# Designing a minibinder for a HypC/HybG/HupF family chaperone

This site asks a binder to cover hydrophobic side chains while accommodating the charged and polar groups beside them. The target, a HypC/HybG/HupF family hydrogenase formation chaperone from the Parcubacteria group, presents a helix that mixes leucine and isoleucine with lysine, glutamine and glutamate, bordered by strands and loops.

Target sequence: MCLAIPKQVISVKKDSVTVKSSGGRQAVATLEPVKKGDWVLTQNNVIIRKISQKQAKEINSLLRNTK

The starting design is a helical minibinder of 94 residues: SLSAVKNFIKYIITELVLVLGDGPLTEKKKKELEKLMAKLLKEFIKEFPEYAKKYDDIKKVFKDTAKKINNSKSRKEALKVIGNFYNGMVKIIN

A model of the two together, with the target as the first chain:
């Protein structure tokens, strides 16, 4: 499980949220309200923070360019 | 383990970009980033005692990065410095 990489909310249900990353889909809980399309950070299957799309793209770009 | 330290470095990058924020690079942001770098170095040393032989190299990368962020003229330049930090750390731990 990759900690601290940005994931995107793909669905929000009454009791759970599903997020997506390069590692696939993951069901998570949340500490704050989220909606489909939001970018988030998770730890231990809990959304701990919402982040901007700009920051998410920048983080993913930095991590993807590992040489 | 190597995978745990790589994940921690990714966490550092994420925290740095979050503090950097979406707006222009201000002197306040530079000071916040410097404080964060110092805090994260302490956490790294606490979490990864098995890398003790590399601590001098690791400390140099942290210090050089903080200096370069402080000297950056724009958010874009600071973001590039953060990317170079990532590459430098990955090189040391491999």
């Amino acid at each position: 499980m990759c900690l601290a990489i940005p994931k995107q909310v793909i669905s929000v249900k009454k009791d759970s949220v599903t997020v997506k990353s390069s590692g696939g889909r993951q069901a998570v809980a949340t500490l704050e309200p989220v909606k489909k399309g939001d970018w988030v950070l998770t730890q231990n299957n809990v959304i701990i923070r919402k982040i901007s799309q700009k920051q998410a793209k920048e983080i993913n770009s930095l991590l993807r360019n590992t040489k | 383990s190597l995978s745990a330290v790589k994940n921690f470095i990714k966490y550092i990058i994420t925290e740095l970009v979050l503090v950097l924020g979406d707006g222009p690079l201000t002197e306040k942001k530079k000071k916040e980033l410097e404080k964060l770098m110092a805090k994260l170095l302490k956490e790294f040393i606490k979490e990864f005692p098995e890398y003790a032989k590399k601590y001098d190299d690791i400390k140099k990368v942290f210090k050089d990065t903080a200096k370069k962020i402080n000297n950056s003229k724009s958010r874009k330049e600071a973001l590039k410095v953060i990317g170079n930090f990532y590459n430098g750390m990955v090189k040391i731990i491999n």

All structures and outcomes here are computed, so every effect on binding is a prediction and not a measurement.

At the start, binder Lys10, Ile13, Thr14, Val17 and Leu18 in helix 1 cover a target surface that includes Ile51, Gln55, Ile59, Leu62 and Leu63. From binder helix 4, Arg75 and Leu79 meet target Glu58, while Tyr86 lies against target Leu63 and Thr66. Each design makes one replacement in the best design so far and is compared with it.

## 1. K10W

K10W, in binder helix 1, ranks worse than the starting design. Lys10 rests against target Leu63, whereas the tryptophan variant cannot be placed reliably on the target. A rigid indole may not fit where a slender, flexible lysine does. Lys10 stays.

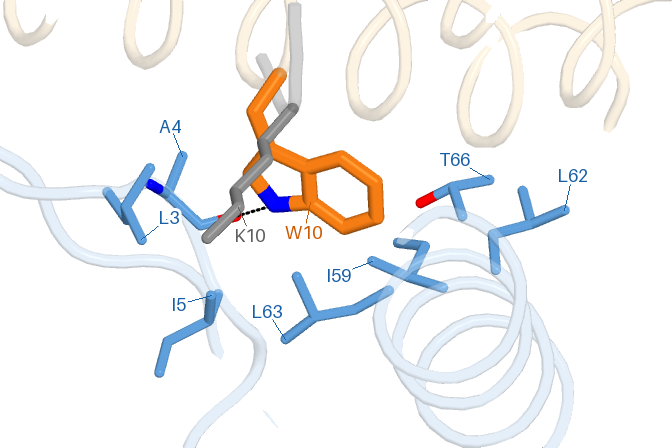
K10W, with the old side chain in gray, the new one in orange and target residues, including Leu3, Leu63 and Thr66, in blue. The close-ups each come from a single predicted structure, whose polar contacts are dashed; the text counts only contacts that most of the models share.

## 2. E43A

Replacing Glu43 in binder helix 2 with alanine, E43A, leaves the ranking about the same. Neither residue makes a lasting contact with the target, so the carboxylate appears dispensable in this design. The replacement is not kept.

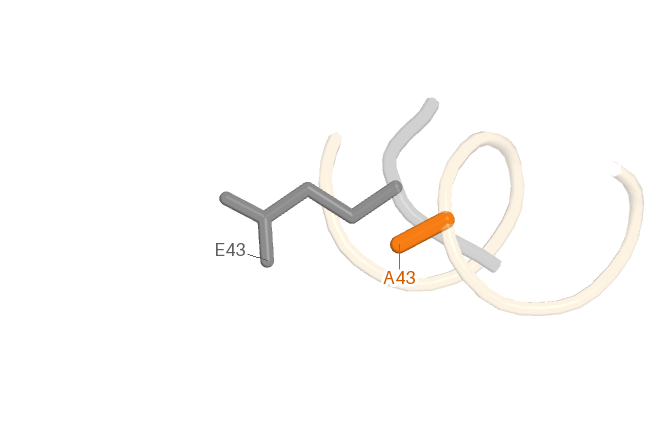
E43A, with no target residue close enough to draw.

## 3. I93V

I93V, near the end of binder helix 4, makes little difference to the ranking. Neither isoleucine nor the smaller valine steadily engages the target. Elsewhere, binder Glu15 loses its salt bridge to target Arg49, which suggests that this pair contributes little. Ile93 remains.

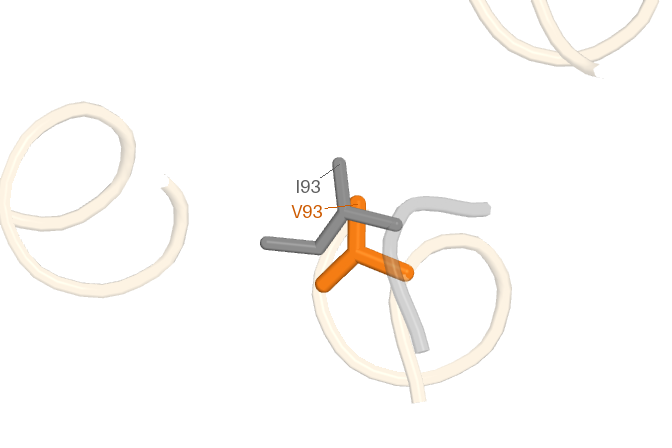
I93V, shown without any nearby target residue.

## 4. R75M

R75M, in binder helix 4, is predicted to weaken binding. Arg75 forms a salt bridge with target Glu58, although it also lies near the positive charge of target Lys54. Methionine removes both attraction and repulsion, and no dependable bound arrangement emerges. The salt bridge probably outweighs the repulsion, and Arg75 is retained.

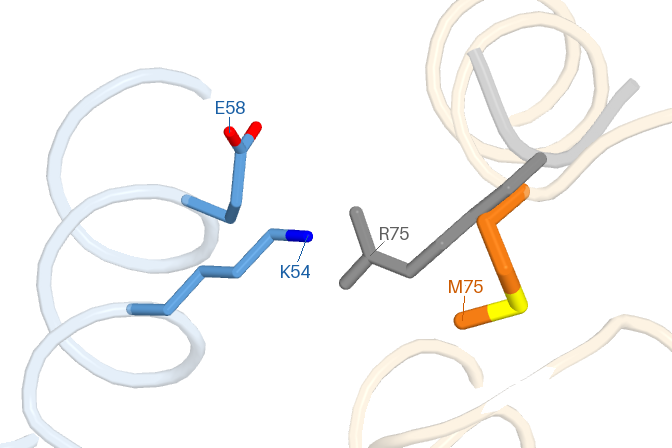
R75M beside target Lys54 and Glu58.

## 5. K29E

The charge reversal K29E, in binder helix 2, ranks better. Neither side chain holds a contact with the target, but the interface shifts. The backbone of binder Leu20 gains a hydrogen bond to target Gln55, and binder Asp22 and Arg75 settle against target Lys54. Binder Glu15 loses its bridge to target Arg49, and binder Tyr86 leaves target Leu63.

The contacts do not reveal how position 29 acts, though a longer-range electrostatic effect is possible. K29E is carried forward.

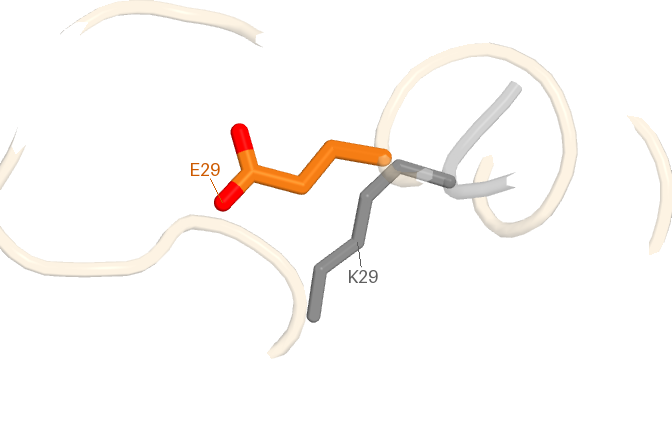
K29E, with no target residue within drawing distance.

## 6. L18M

L18M, in binder helix 1, ranks worse than the K29E design. Leu18 lies against target Arg49 and Ile51, and its backbone hydrogen-bonds to target Gln55. Methionine preserves these contacts and also reaches target Leu41, but binder Asp22 loses its hydrogen bond to target Ser52 and its packing with Lys54. The longer side chain may unsettle the neighboring binder loop. Leucine stays.

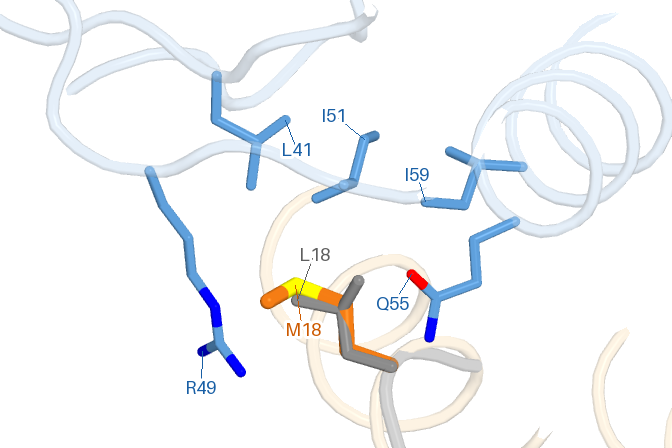
L18M among target Leu41, Arg49, Ile51, Gln55 and Ile59.

## 7. L20A

Predicted binding is essentially unchanged by L20A, in the loop after binder helix 1. The backbone hydrogen bond from position 20 to target Gln55 disappears, but binder Gly21 supplies one instead. This handover suggests that the loop works through its main chain and has little need of the leucine side chain. L20A is not adopted.

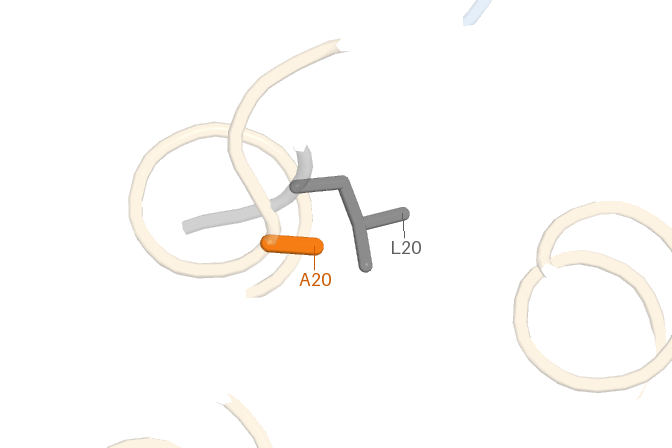
L20A, with no target residue near enough to appear.

## 8. L79E

With L79E, in binder helix 4, the design ranks far worse. Leu79 packs against target Glu58, and the glutamate variant yields no trustworthy model of the complex. The likely cause is that a nonpolar contact gives way to a negative charge beside another carboxylate. Leu79 is kept.

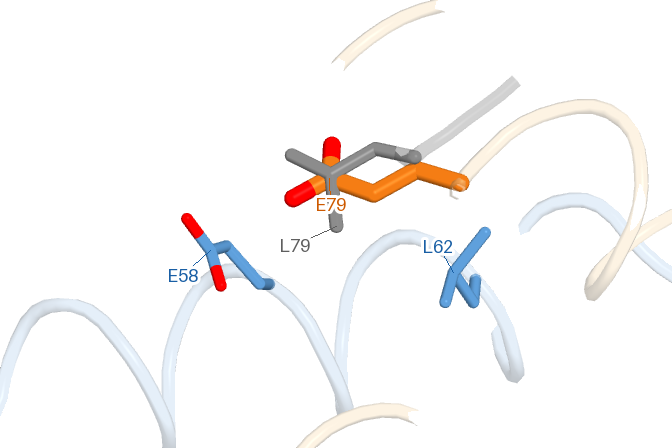
L79E next to target Glu58 and Leu62.

## 9. L18I

L18I is predicted to weaken binding. Isoleucine keeps leucine's packing against target Arg49 and Ile51 and adds Leu41, but the backbones of binder residues 18 and 20 lose their hydrogen bonds to target Gln55. Branching closer to the main chain may disturb that geometry. As with methionine, reaching target Leu41 coincides with lost loop contacts, and leucine remains.

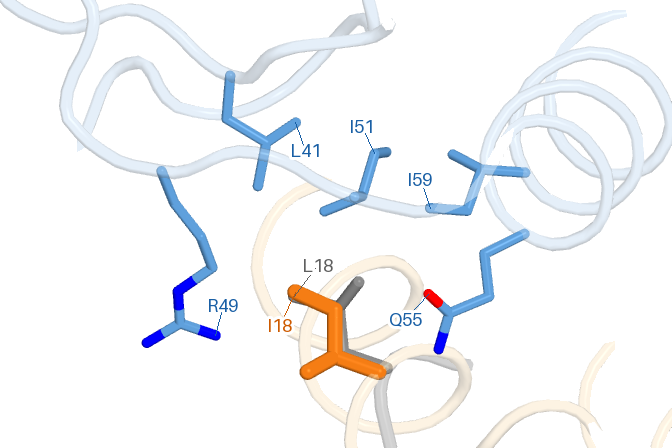
L18I with target Leu41, Arg49, Ile51, Gln55 and Ile59.

## 10. F8A

F8A, in binder helix 1, ranks far better. Phe8 has no persistent target contact, whereas Ala8 packs against target Met1. Binder Ile12, Leu40 and Phe44 also gain contact with that methionine, while binder Thr14 loses touch with target Leu41.

Removing the ring appears to open a hydrophobic pocket between binder helices 1 and 2 for the target's N-terminal side chain. A smaller residue can thus enlarge an interface by making its neighbors accessible. F8A joins K29E in the best design so far.

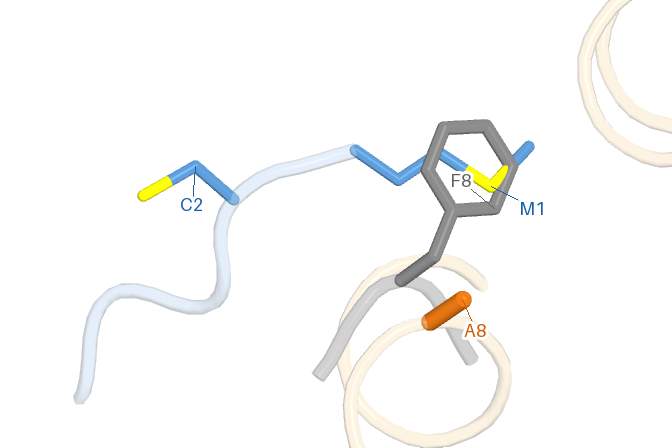
F8A beside target Met1 and Cys2.

## 11. Y86G

Y86G, in binder helix 4, ranks about level with the best design so far. Tyr86 lies on target Thr66 and hydrogen-bonds to the backbone of Lys67, while glycine only grazes Thr66. New contacts may compensate, as binder Ile13 reaches target Leu63 and Thr66 and binder Asn7 meets target Leu3. Tyrosine is retained.

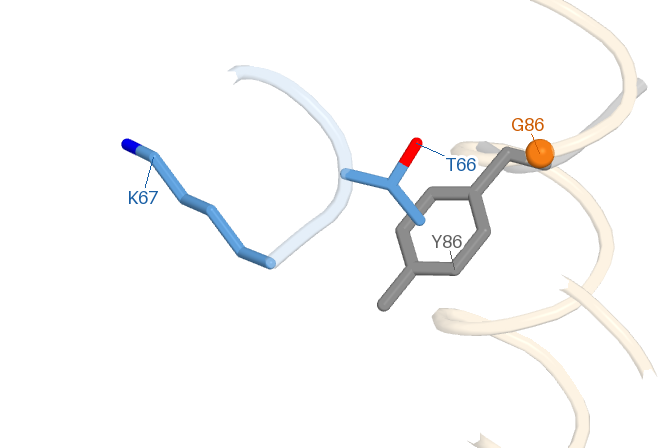
Y86G near target Thr66 and Lys67.

## 12. I13M

I13M, in binder helix 1, is predicted to strengthen binding. Ile13 contacts target Leu62, and methionine keeps that contact while extending to Thr66. Its longer, unbranched chain plausibly follows the end of the target helix more closely. The gain comes even though binder Leu40 loses contact with target Met1. I13M is carried forward with F8A and K29E.

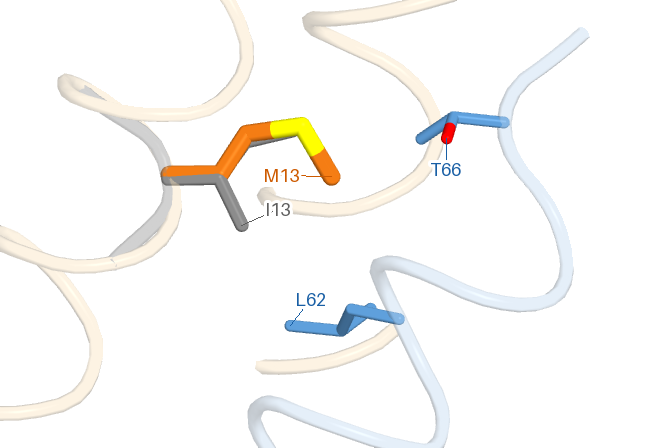
I13M alongside target Leu62 and Thr66.

## 13. V90M

The ranking hardly moves with V90M, in binder helix 4. Neither valine nor methionine finds a steady partner on the target, so extra reach seems to offer nothing here. Val90 stays.

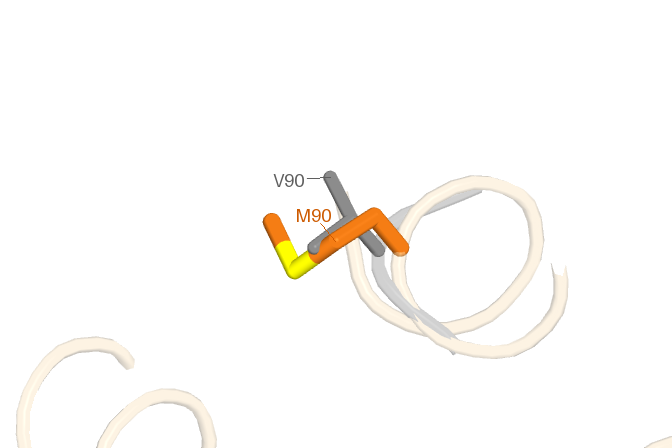
V90M, with no target residue close enough to show.

## 14. E43A

E43A, now made in the design carrying F8A, I13M and K29E, ranks worse. Both glutamate and alanine only brush target Met1. Elsewhere, binder Tyr11 leaves target Leu3, binder Met13 leaves target Leu62, and binder Leu18 loses its backbone hydrogen bond to target Gln55. Gains, including a salt bridge from binder Asp22 to target Lys54, apparently do not make up for this.

The same replacement is neutral in design 2. Glu43 may matter more once the target's N-terminus sits nearby, although its direct contacts do not explain the difference. Glutamate is kept.

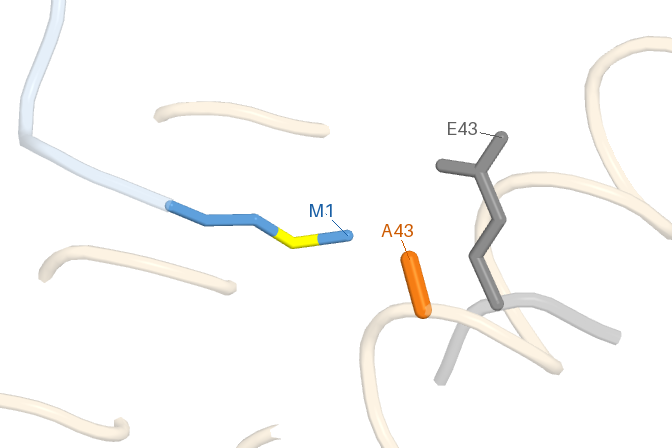
E43A near target Met1.

## 15. G83S

G83S, in binder helix 4, has no clear effect on predicted binding. Glycine and serine both make only glancing contact with target Leu62. Binder Leu40 regains target Met1 without evident benefit, and the replacement is set aside.

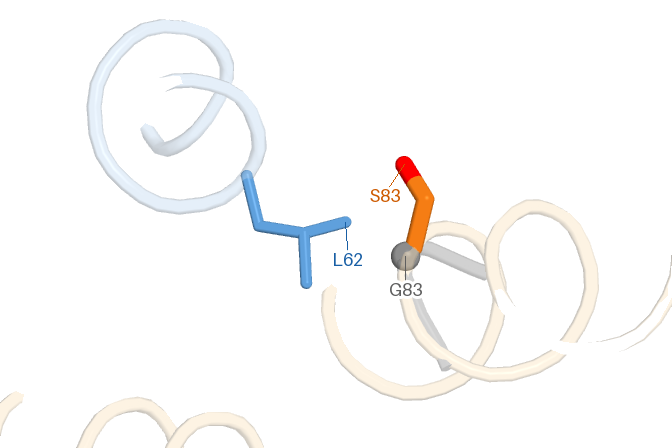
G83S beside target Leu62.

## 16. N84D

N84D, also in binder helix 4, ranks about the same. Neither the amide nor the carboxylate engages the target consistently. Added negative charge is therefore not favored everywhere, which cautions against reading K29E as a general rule. Asn84 remains.

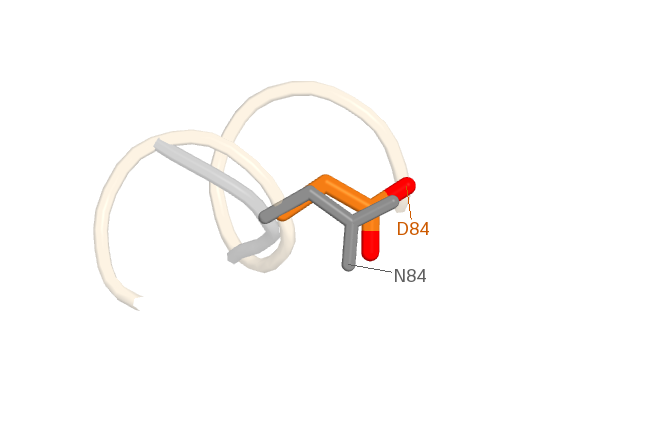
N84D, with no target residue in drawing range.

## 17. M13V

The design with M13V ranks far worse. Binder Met13 spans target Leu62 and Thr66, whereas valine contacts Leu62 and Leu63. Binder Thr14 gains contacts with target Ala4 and Leu41, but binder Tyr11, Leu18 and Asp22 lose theirs with target Leu3, Ile59 and Ser52, respectively.

Valine and isoleucine both branch at the beta carbon and both rank below methionine, which suggests that this position rewards reach and flexibility. Methionine stays.

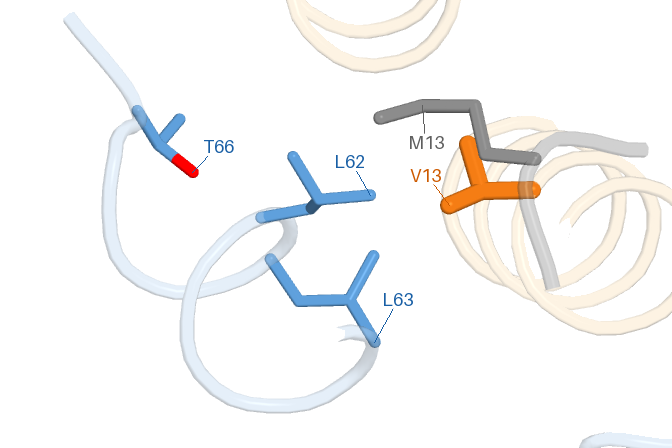
M13V with target Leu62, Leu63 and Thr66.

## 18. A8F

Restoring phenylalanine with A8F is predicted to weaken binding. Like alanine, the ring now touches target Met1, but binder Ile12 and Phe44 no longer do, and binder Tyr11 loses target Cys2. This supports the inference that the ring occupies space the target's methionine could otherwise enter. Ala8 is retained.

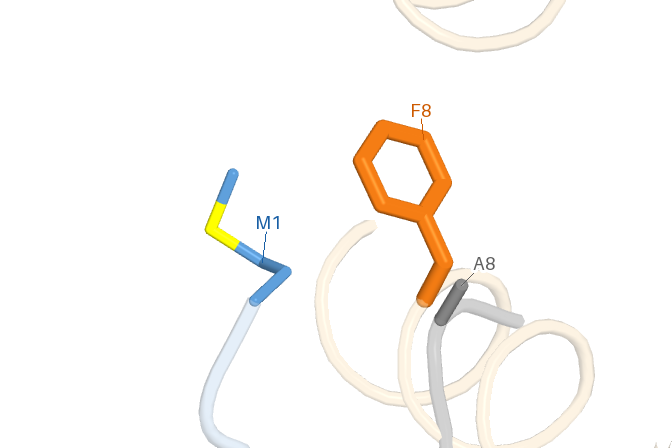
A8F next to target Met1.

## The final design and what the target wants

The best design overall is design 12, which combines F8A, I13M and K29E. It ranks far better than the start, and its interface is predicted with confidence.

Final sequence: SLSAVKNAIKYIMTELVLVLGDGPLTEKEKKELEKLMAKLLKEFIKEFPEYAKKYDDIKKVFKDTAKKINNSKSRKEALKVIGNFYNGMVKIIN

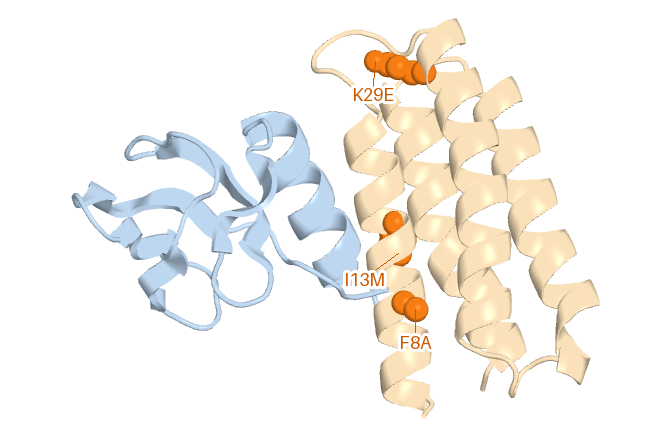
The final complex, with the target in pale blue, the binder in pale orange and the side chains from F8A, I13M and K29E as orange spheres.

The predictions favor making room for target Met1, with a small residue at binder position 8 surrounded by Tyr11, Ile12 and Phe44. Binder Glu47 adds a hydrogen bond to the Met1 backbone. Along binder helix 1, the predictions prefer lysine to tryptophan at 10, a long, flexible methionine at 13 across target Leu62 and Thr66, and leucine at 18. Binder Thr14 and Val17 cover target Ile59, though neither is tested by replacement.

At the polar edge, the favored design keeps backbone hydrogen bonds from binder Leu18 and Leu20 to target Gln55, and holds binder Asp22 against target Ser52 and Lys54. It meets target Glu58 with a positive Arg75 and a nonpolar Leu79. Glutamate is also preferred at binder positions 29 and 43, for less certain reasons, while positions 20, 83, 84, 86, 90 and 93 tolerate the replacements tried.

The predictions argue against bulky rings at binder positions 8 and 10, beta-branched residues at 13 and 18, methionine at 18, loss of the positive charge at 75, and an acid at 79 facing target Glu58.